Mutations at the interface of a nanobody and a BFN domain-containing protein

The starting design was a nanobody (VHH) of 117 residues, directed at a BFN domain-containing protein from Actinomycetota. All structures and binding effects described here were computed and await experimental testing.

Target sequence: MIQVEIVGVRIEMPSNQPLVLLKEQLGERHIPIWIGASEATAIALAEQGVVPPRPLTHDLLCGVVAALGHRIVRVNLTKVEDGVFFAELVFDDGTTVGSRASDAIAVAQRADCSIWAAEALVEEAGVLIADHDDDAETTDADAEAKERQVRQFREFLNDVEPEDFDK

Starting design: EVQLVESGGGLVQPGRSLTLSCAASGFIDRFWTMGWYRQAPGKQRELVAAILGISINYADSVKGRFTISRDNAKNSIYLQMNSLRPEDTALYYCAAHPLLITEKPYWGQGTQVTVSS

This is the structural model for those sequences.
Amino acid sequence: MIQVEIVGVRIEMPSNQPLVLLKEQLGERHIPIWIGASEATAIALAEQGVVPPRPLTHDLLCGVVAALGHRIVRVNLTKVEDGVFFAELVFDDGTTVGSRASDAIAVAQRADCSIWAAEALVEEAGVLIADHDDDAETTDADAEAKERQVRQFREFLNDVEPEDFDK
Amino acid sequence: EVQLVESGGGLVQPGRSLTLSCAASGFIDRFWTMGWYRQAPGKQRELVAAILGISINYADSVKGRFTISRDNAKNSIYLQMNSLRPEDTALYYCAAHPLLITEKPYWGQGTQVTVSS
């Protein structure tokens, strides 16, 4: 098992579909995972430290676990089959529950637990993002790319019905 | 500069199969997204399938019938289309885009797929 961290949510062009990008904590490989709009919103809200006035589904899930006297202590990305990522929630009593990768990531943020990936999954799904060969850490193109990603993500969020948060 | 050339379109009967190919000229890396899009007459262009590394995203309408694959050594993607239906009739486009670079997507010219009795 290899520990990974969340880099962020991206809106891929030209599909306009969200993906979450994970990275090896002690390595250079990245794992891109296509996710749904609601999971992308959940992950982005937690990354920004936004607490909705009422619990959303992933918050409620963690609350139910706590009300039953248990904790989620880690999540594992277990395998990839035909481009689909599988995950599990690991509880303090050793119980495991299967999950979509997107849900497991959103849960890990709220449970404040670590995210791990099977070595075979990282070997299979990991990609190296090309580093710039120059000595510059940041370029104007890099800054523009980040700004564009923020704008595209903001546009994506504007298509989510605001009433979903009021109820 | 990257150029994309689609091939494999044609006229087929419902229930049959086709394989589309898209070959890229120029450098494409595993962190480039490649995908298939389609546009039927009078409709907007829609995603069919996209691939980034080994991660895949299918449109719901094609799940279980279509399979995207990528051959990085050949700079190519493929779309295996099984159990074709008349509603799959469209002009099919290949696209490629680097995830972290500020370039706009590259598009092919498209290949026509027609499914009719």

Residues are numbered sequentially along each chain, not by an antibody scheme. The binder's CDR2 lay against target strand residues P32, W34 and F85 and reached the helix bearing E124 and A125. In CDR1, T33 hydrogen-bonded to target E12. Framework residues Y37, L47 and W107 met the target loop at P14 and S15, while CDR3 reached target M13, L19, I129 and R148.

1. The first mutant changed H to Y at position 97 in CDR3, where histidine lay against target M13 and hydrogen-bonded to its backbone. This was predicted to leave the binder less able to bind, so the starting design remained the incumbent. Tyrosine bonded to target E12 and touched P14, while binder T33 no longer packed against E12. The new bond apparently made a poor substitute for the backbone anchor.

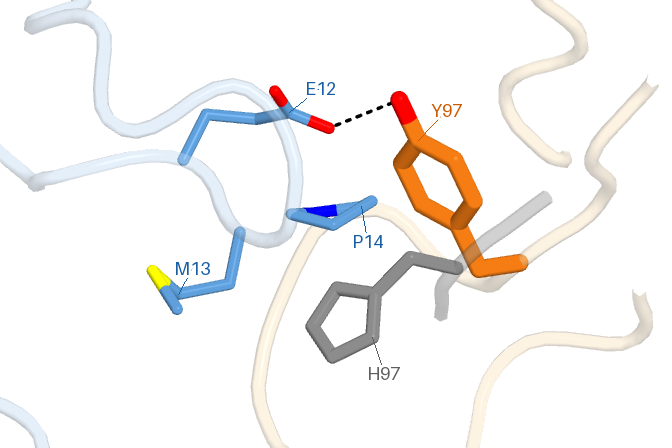
H to Y at position 97 beside target E12, M13 and P14, with the old side chain gray, the new one orange and target residues blue. These views use one predicted model apiece and draw its polar contacts as dashes; a bond that most other predictions lack is treated as absent in the text.

2. The mutation F to A at position 31 removed a CDR1 ring that rested on target I129. In the model, this binder held the target far better than the incumbent and replaced it. Alanine met target V127, and binder L99 took up the contact with I129. The ring had probably crowded this target loop.

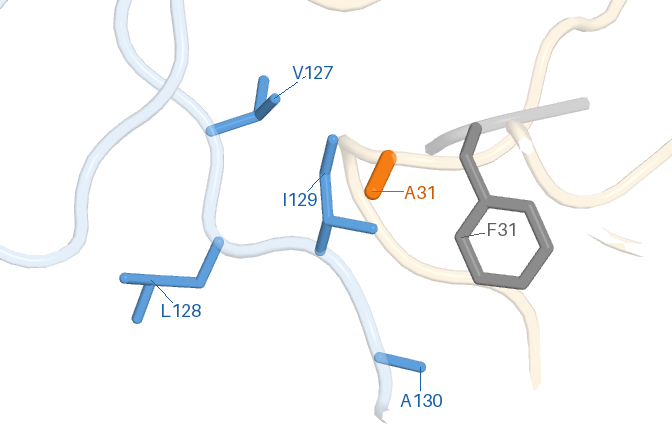
F to A at position 31, with target V127 to A130.

3. This mutant combined I to H at position 56, N to F at position 57 and L to W at position 99. The old residues touched target G83, W34 and I129, respectively. The set greatly impaired predicted binding and was dropped. Histidine bonded to the backbone of target D82, phenylalanine added target Q17, and tryptophan left I129 for target R10. Added bulk may have spoiled the fit, though no single mutation could be blamed.

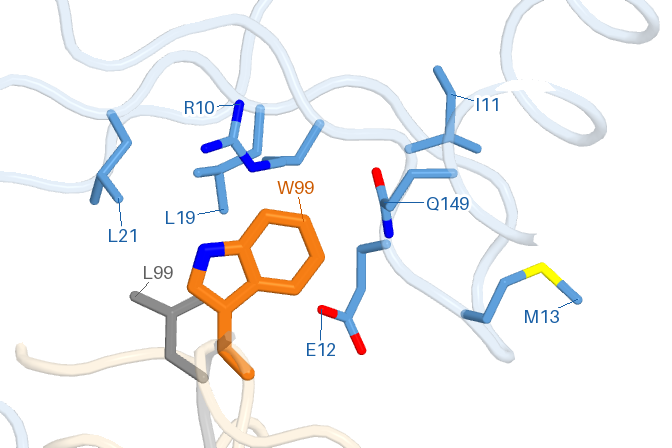
L to W at position 99, with target R10, E12, L19 and L21.

4. Next came A to G at position 31, T to S at position 33 and P to D at position 105. Alanine had touched target V127, threonine E12 and W34, and proline P14. The mutant was expected to be less able to bind than the incumbent. Glycine only grazed the target, serine kept the E12 bond but lost W34, and aspartate stayed on P14. Together they probably gave up useful nonpolar surface.

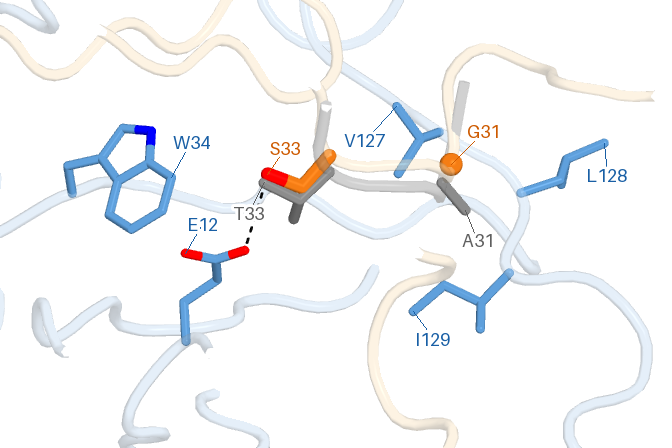
T to S at position 33 and A to G at position 31, with target E12, W34 and V127.

5. The mutation I to A at position 54 shortened a CDR2 side chain lying against target V80, E124 and A125. The binder bearing it was computed to bind better and became the incumbent. Alanine kept the same partners, while binder S55 gave up its bond to the target P32 backbone and settled against W34. The smaller residue seemingly let CDR2 sit more comfortably.

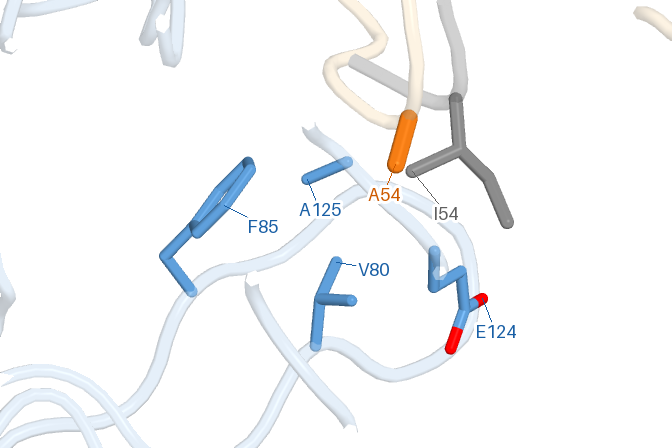
I to A at position 54, with target V80, F85, E124 and A125.

6. In CDR3, L to W at position 100 replaced a leucine that only brushed target A130. The mutation scarcely moved predicted binding and was not kept. Tryptophan rested on target I129 and A130, but binder I101 lost target Q149, perhaps cancelling the gain.

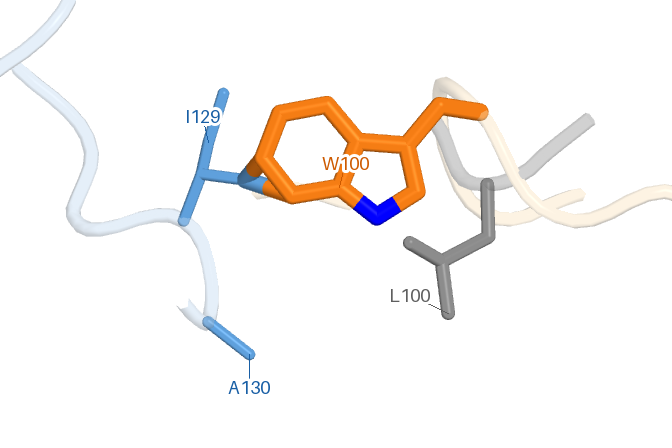
L to W at position 100, with target I129 and A130.

7. This mutant carried A to V at position 54, S to V at position 55 and T to Y at position 102. Alanine had met target V80, E124 and A125; serine had bonded to the target W34 backbone beside F85; threonine had grazed target A145. The binder was predicted to be far less able to bind, and the incumbent stood. Both valines kept the earlier packing partners and tyrosine leaned on A145, but the bond to W34 vanished, as did that from binder H97 to target M13. Valine's lack of a hydroxyl plausibly contributed.

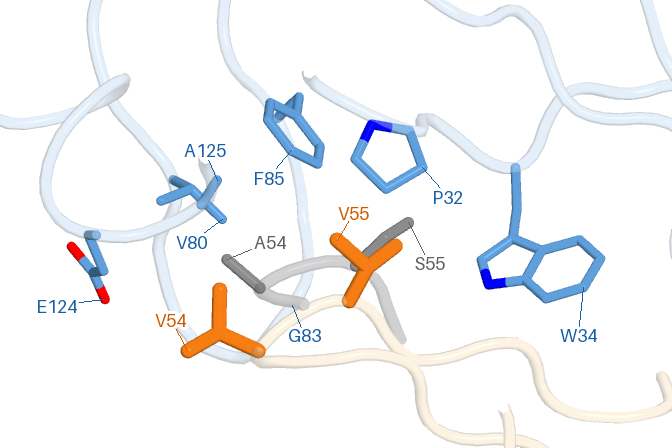
A to V at position 54 and S to V at position 55, with target W34, V80, F85 and E124.

8. Within CDR3, P to R at position 98, T to D at position 102 and K to D at position 104 came together. Threonine had lightly touched target A145, and the others had no lasting contact. This binder was modelled as holding the target better, and all three mutations were carried forward. Binder D102 formed a salt bridge with target R148, and binder L100 gained target R10, while positions 98 and 104 stayed unengaged. Charge pairing was a likely reason, although it was not tested alone.

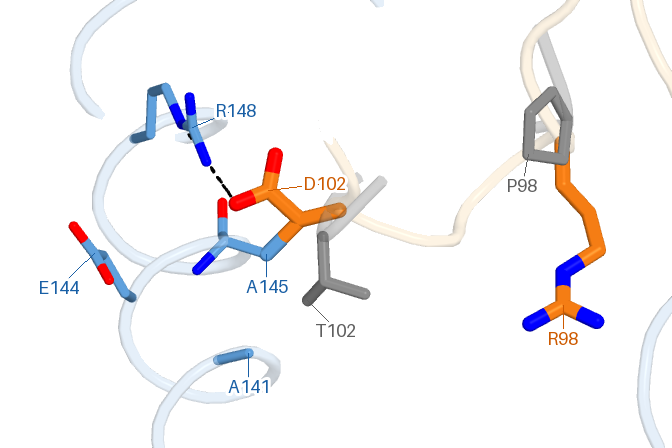
T to D at position 102 and P to R at position 98, with target E144, A145 and R148.

9. The mutation A to W at position 54 replaced the alanine facing target V80, E124 and A125. It severely impaired computed binding, and alanine stayed. Tryptophan kept those neighbours and even bonded to the E124 backbone, but binder A31 lost target V127. As with isoleucine, bulk here probably disturbed the seating of the binder.

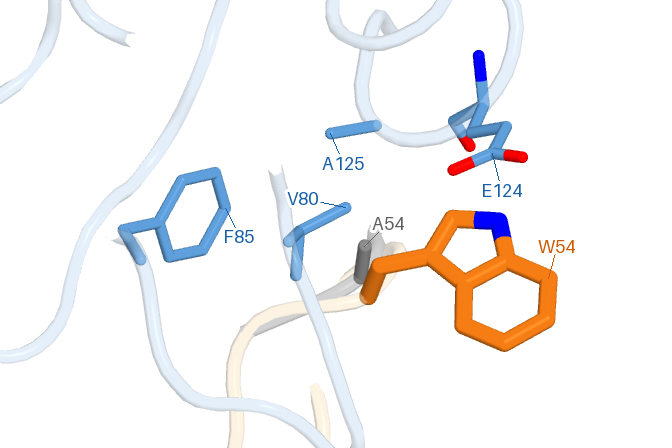
A to W at position 54, with target V80, F85, E124 and A125.

10. This mutant joined L to T at position 52, S to N at position 55 and D to S at position 102. Leucine had covered target P32 and W34, serine had bonded to the W34 backbone, and aspartate had paired with target R148. The binder was expected to be much less able to bind than the incumbent. Threonine kept its neighbours, but asparagine bonded to the P32 backbone instead. The salt bridge disappeared, along with a backbone bond between binder I56 and target G83; either loss could have mattered.

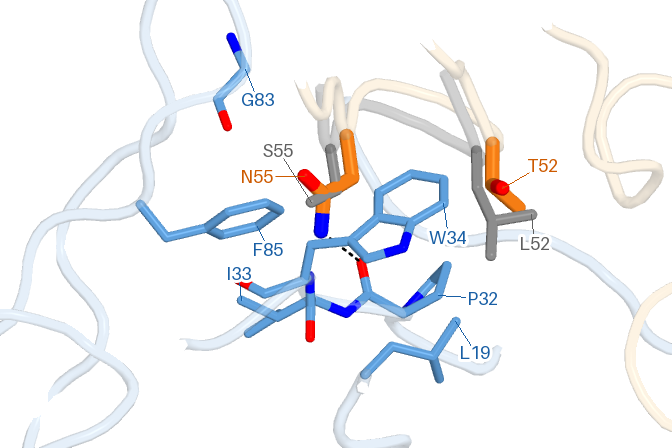
S to N at position 55 and L to T at position 52, with target P32, W34, G83 and F85.

11. The mutation L to I at position 99 reshaped the side chain touching target I129. This binder was predicted to hold about as well as the incumbent, which stayed. Isoleucine also met I129, suggesting that the exact branching mattered little.

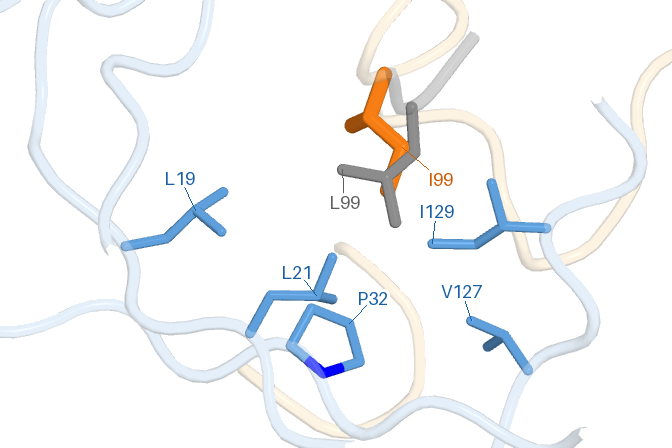
L to I at position 99, with target L19, L21 and I129.

12. The mutation S to D at position 55 replaced the serine that bonded to the target W34 backbone and touched F85. It sharply weakened predicted binding and was discarded. Aspartate kept these contacts and added target I33, but binder I56 lost its backbone bond to target G83. A larger, charged group was probably costly to bury beside aromatic rings.

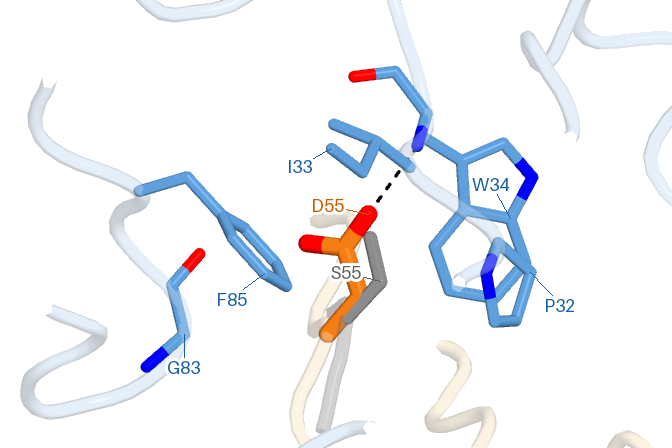
S to D at position 55, with target I33, W34, G83 and F85.

13. The mutation D to E at position 104 lengthened a residue with no persistent target contact. By the calculation it left the binder about as able to bind, and aspartate was retained. Glutamate likewise found no partner and carried the same charge, which presumably explained the tie.

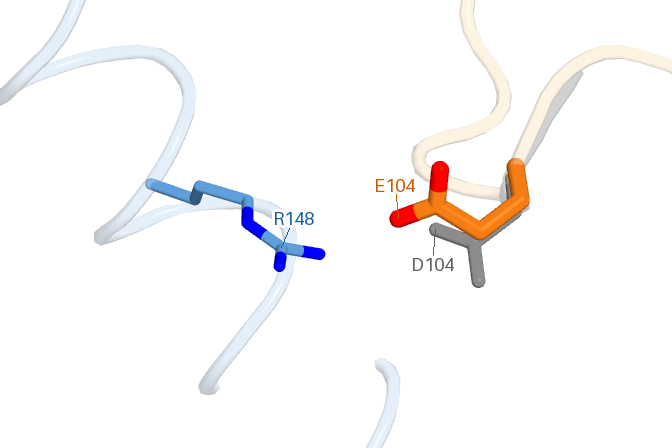
D to E at position 104, with target R148.

14. The mutation L to N at position 99 put an amide where leucine met target I129. The modelled binder held the target less well than the incumbent. Asparagine made no lasting contact, suggesting that this site needed a hydrophobic side chain.

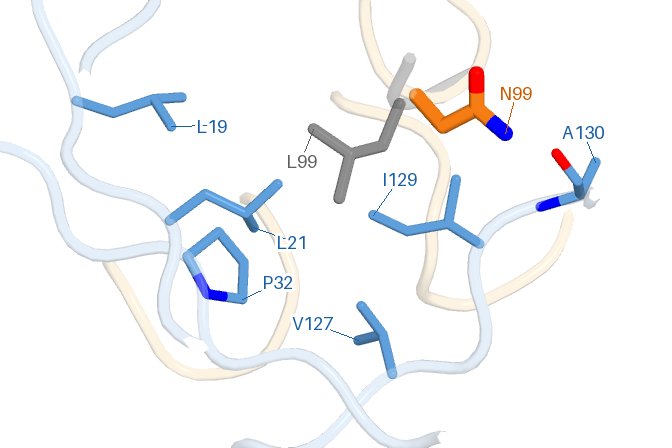
L to N at position 99, with target L19, L21 and I129.

15. In CDR1, R to K at position 30 replaced an arginine that touched target V127 and bonded to the backbone of E124 and G126. Predicted binding hardly changed, and arginine stayed. Lysine reproduced those contacts, presumably because either long, cationic side chain could reach the backbone carbonyls.

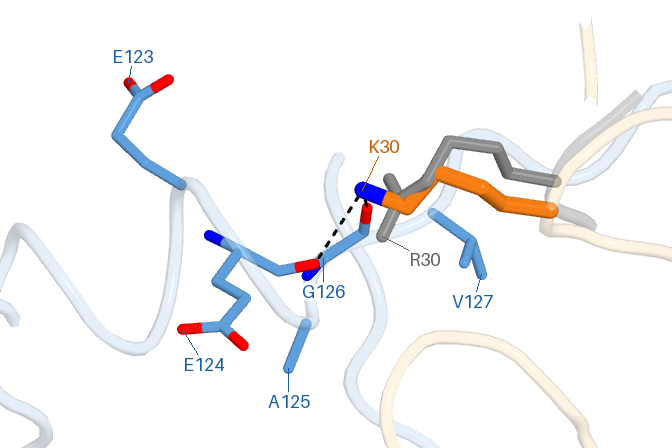
R to K at position 30, with target E124, G126 and V127.

16. The mutation L to F at position 99 substituted a ring for the leucine against target I129. It was expected to leave the binder roughly as able to bind, and was not adopted. Phenylalanine kept I129 and added target E12, L19 and L21. The contacts did not explain why this wider reach brought no gain.

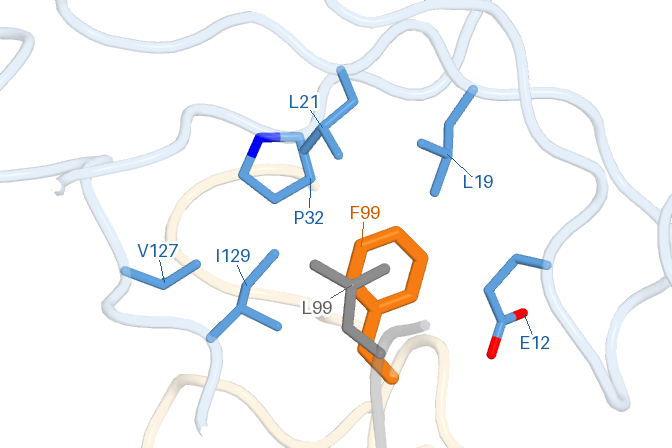
L to F at position 99, with target E12, L19, L21 and I129.

17. This mutant combined S to N at position 55, I to F at position 56 and L to D at position 100. Serine had bonded to the backbone of target W34 and isoleucine to that of G83, while leucine had touched target R10, L21 and I129. The binder was predicted to hold less well than the incumbent. Asparagine added a bond to the target P32 backbone, phenylalanine reached target D82, and aspartate bonded to the target A130 backbone while leaving R10 and L21. However, the bonds to target G83, E12 and M13 were lost, which probably outweighed these additions.

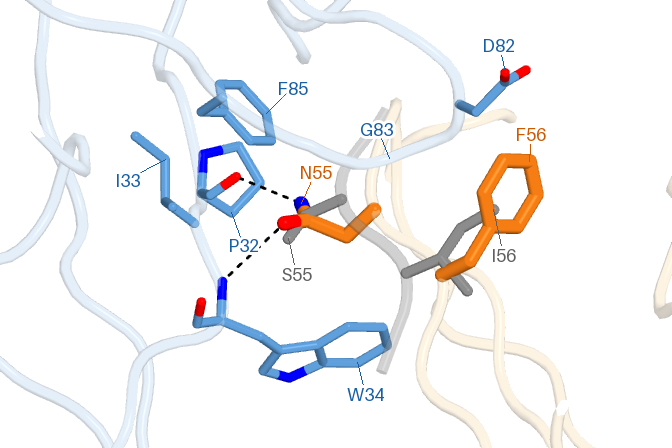
S to N at position 55 and I to F at position 56, with target P32, W34, D82 and G83.

The best design overall was mutant 8, predicted to bind far better than the start, with a confidently modelled interface. It carried F to A at position 31, I to A at position 54, P to R at position 98, T to D at position 102 and K to D at position 104.

Final design: EVQLVESGGGLVQPGRSLTLSCAASGFIDRAWTMGWYRQAPGKQRELVAAILGASINYADSVKGRFTISRDNAKNSIYLQMNSLRPEDTALYYCAAHRLLIDEDPYWGQGTQVTVSS

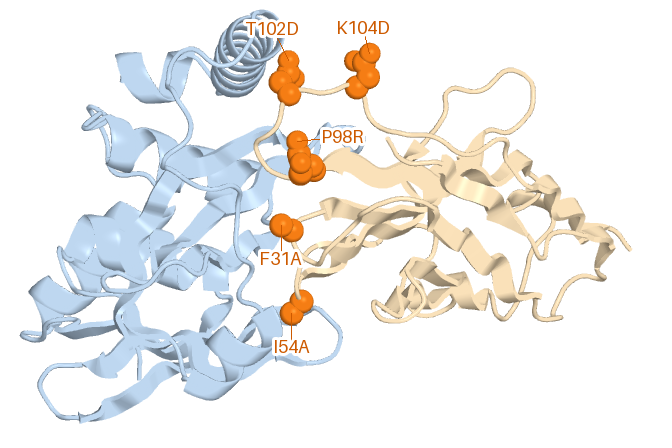
The whole final complex, with the target pale blue, the binder pale orange and side chains that differ from the start as orange spheres.

Against this target, the predictions favored alanine at binder positions 31 and 54, facing target V127 and the V80, E124 and A125 patch. They favored keeping the binder's polar anchors: S55 on the target W34 backbone, H97 on the M13 backbone and, on evidence from combined mutations, T33 on E12. Binder position 99 needed a hydrophobic residue against target I129, with leucine, isoleucine and phenylalanine serving about equally. Position 30 accepted arginine or lysine, and position 100 leucine or tryptophan. An acid at position 102, opposite target R148, belonged to a favored combination. The predictions argued against bulk at positions 31 and 54, aspartate at 55, tyrosine at 97 and asparagine at 99, and against gaining new contacts at the expense of the backbone bonds to target M13 and G83.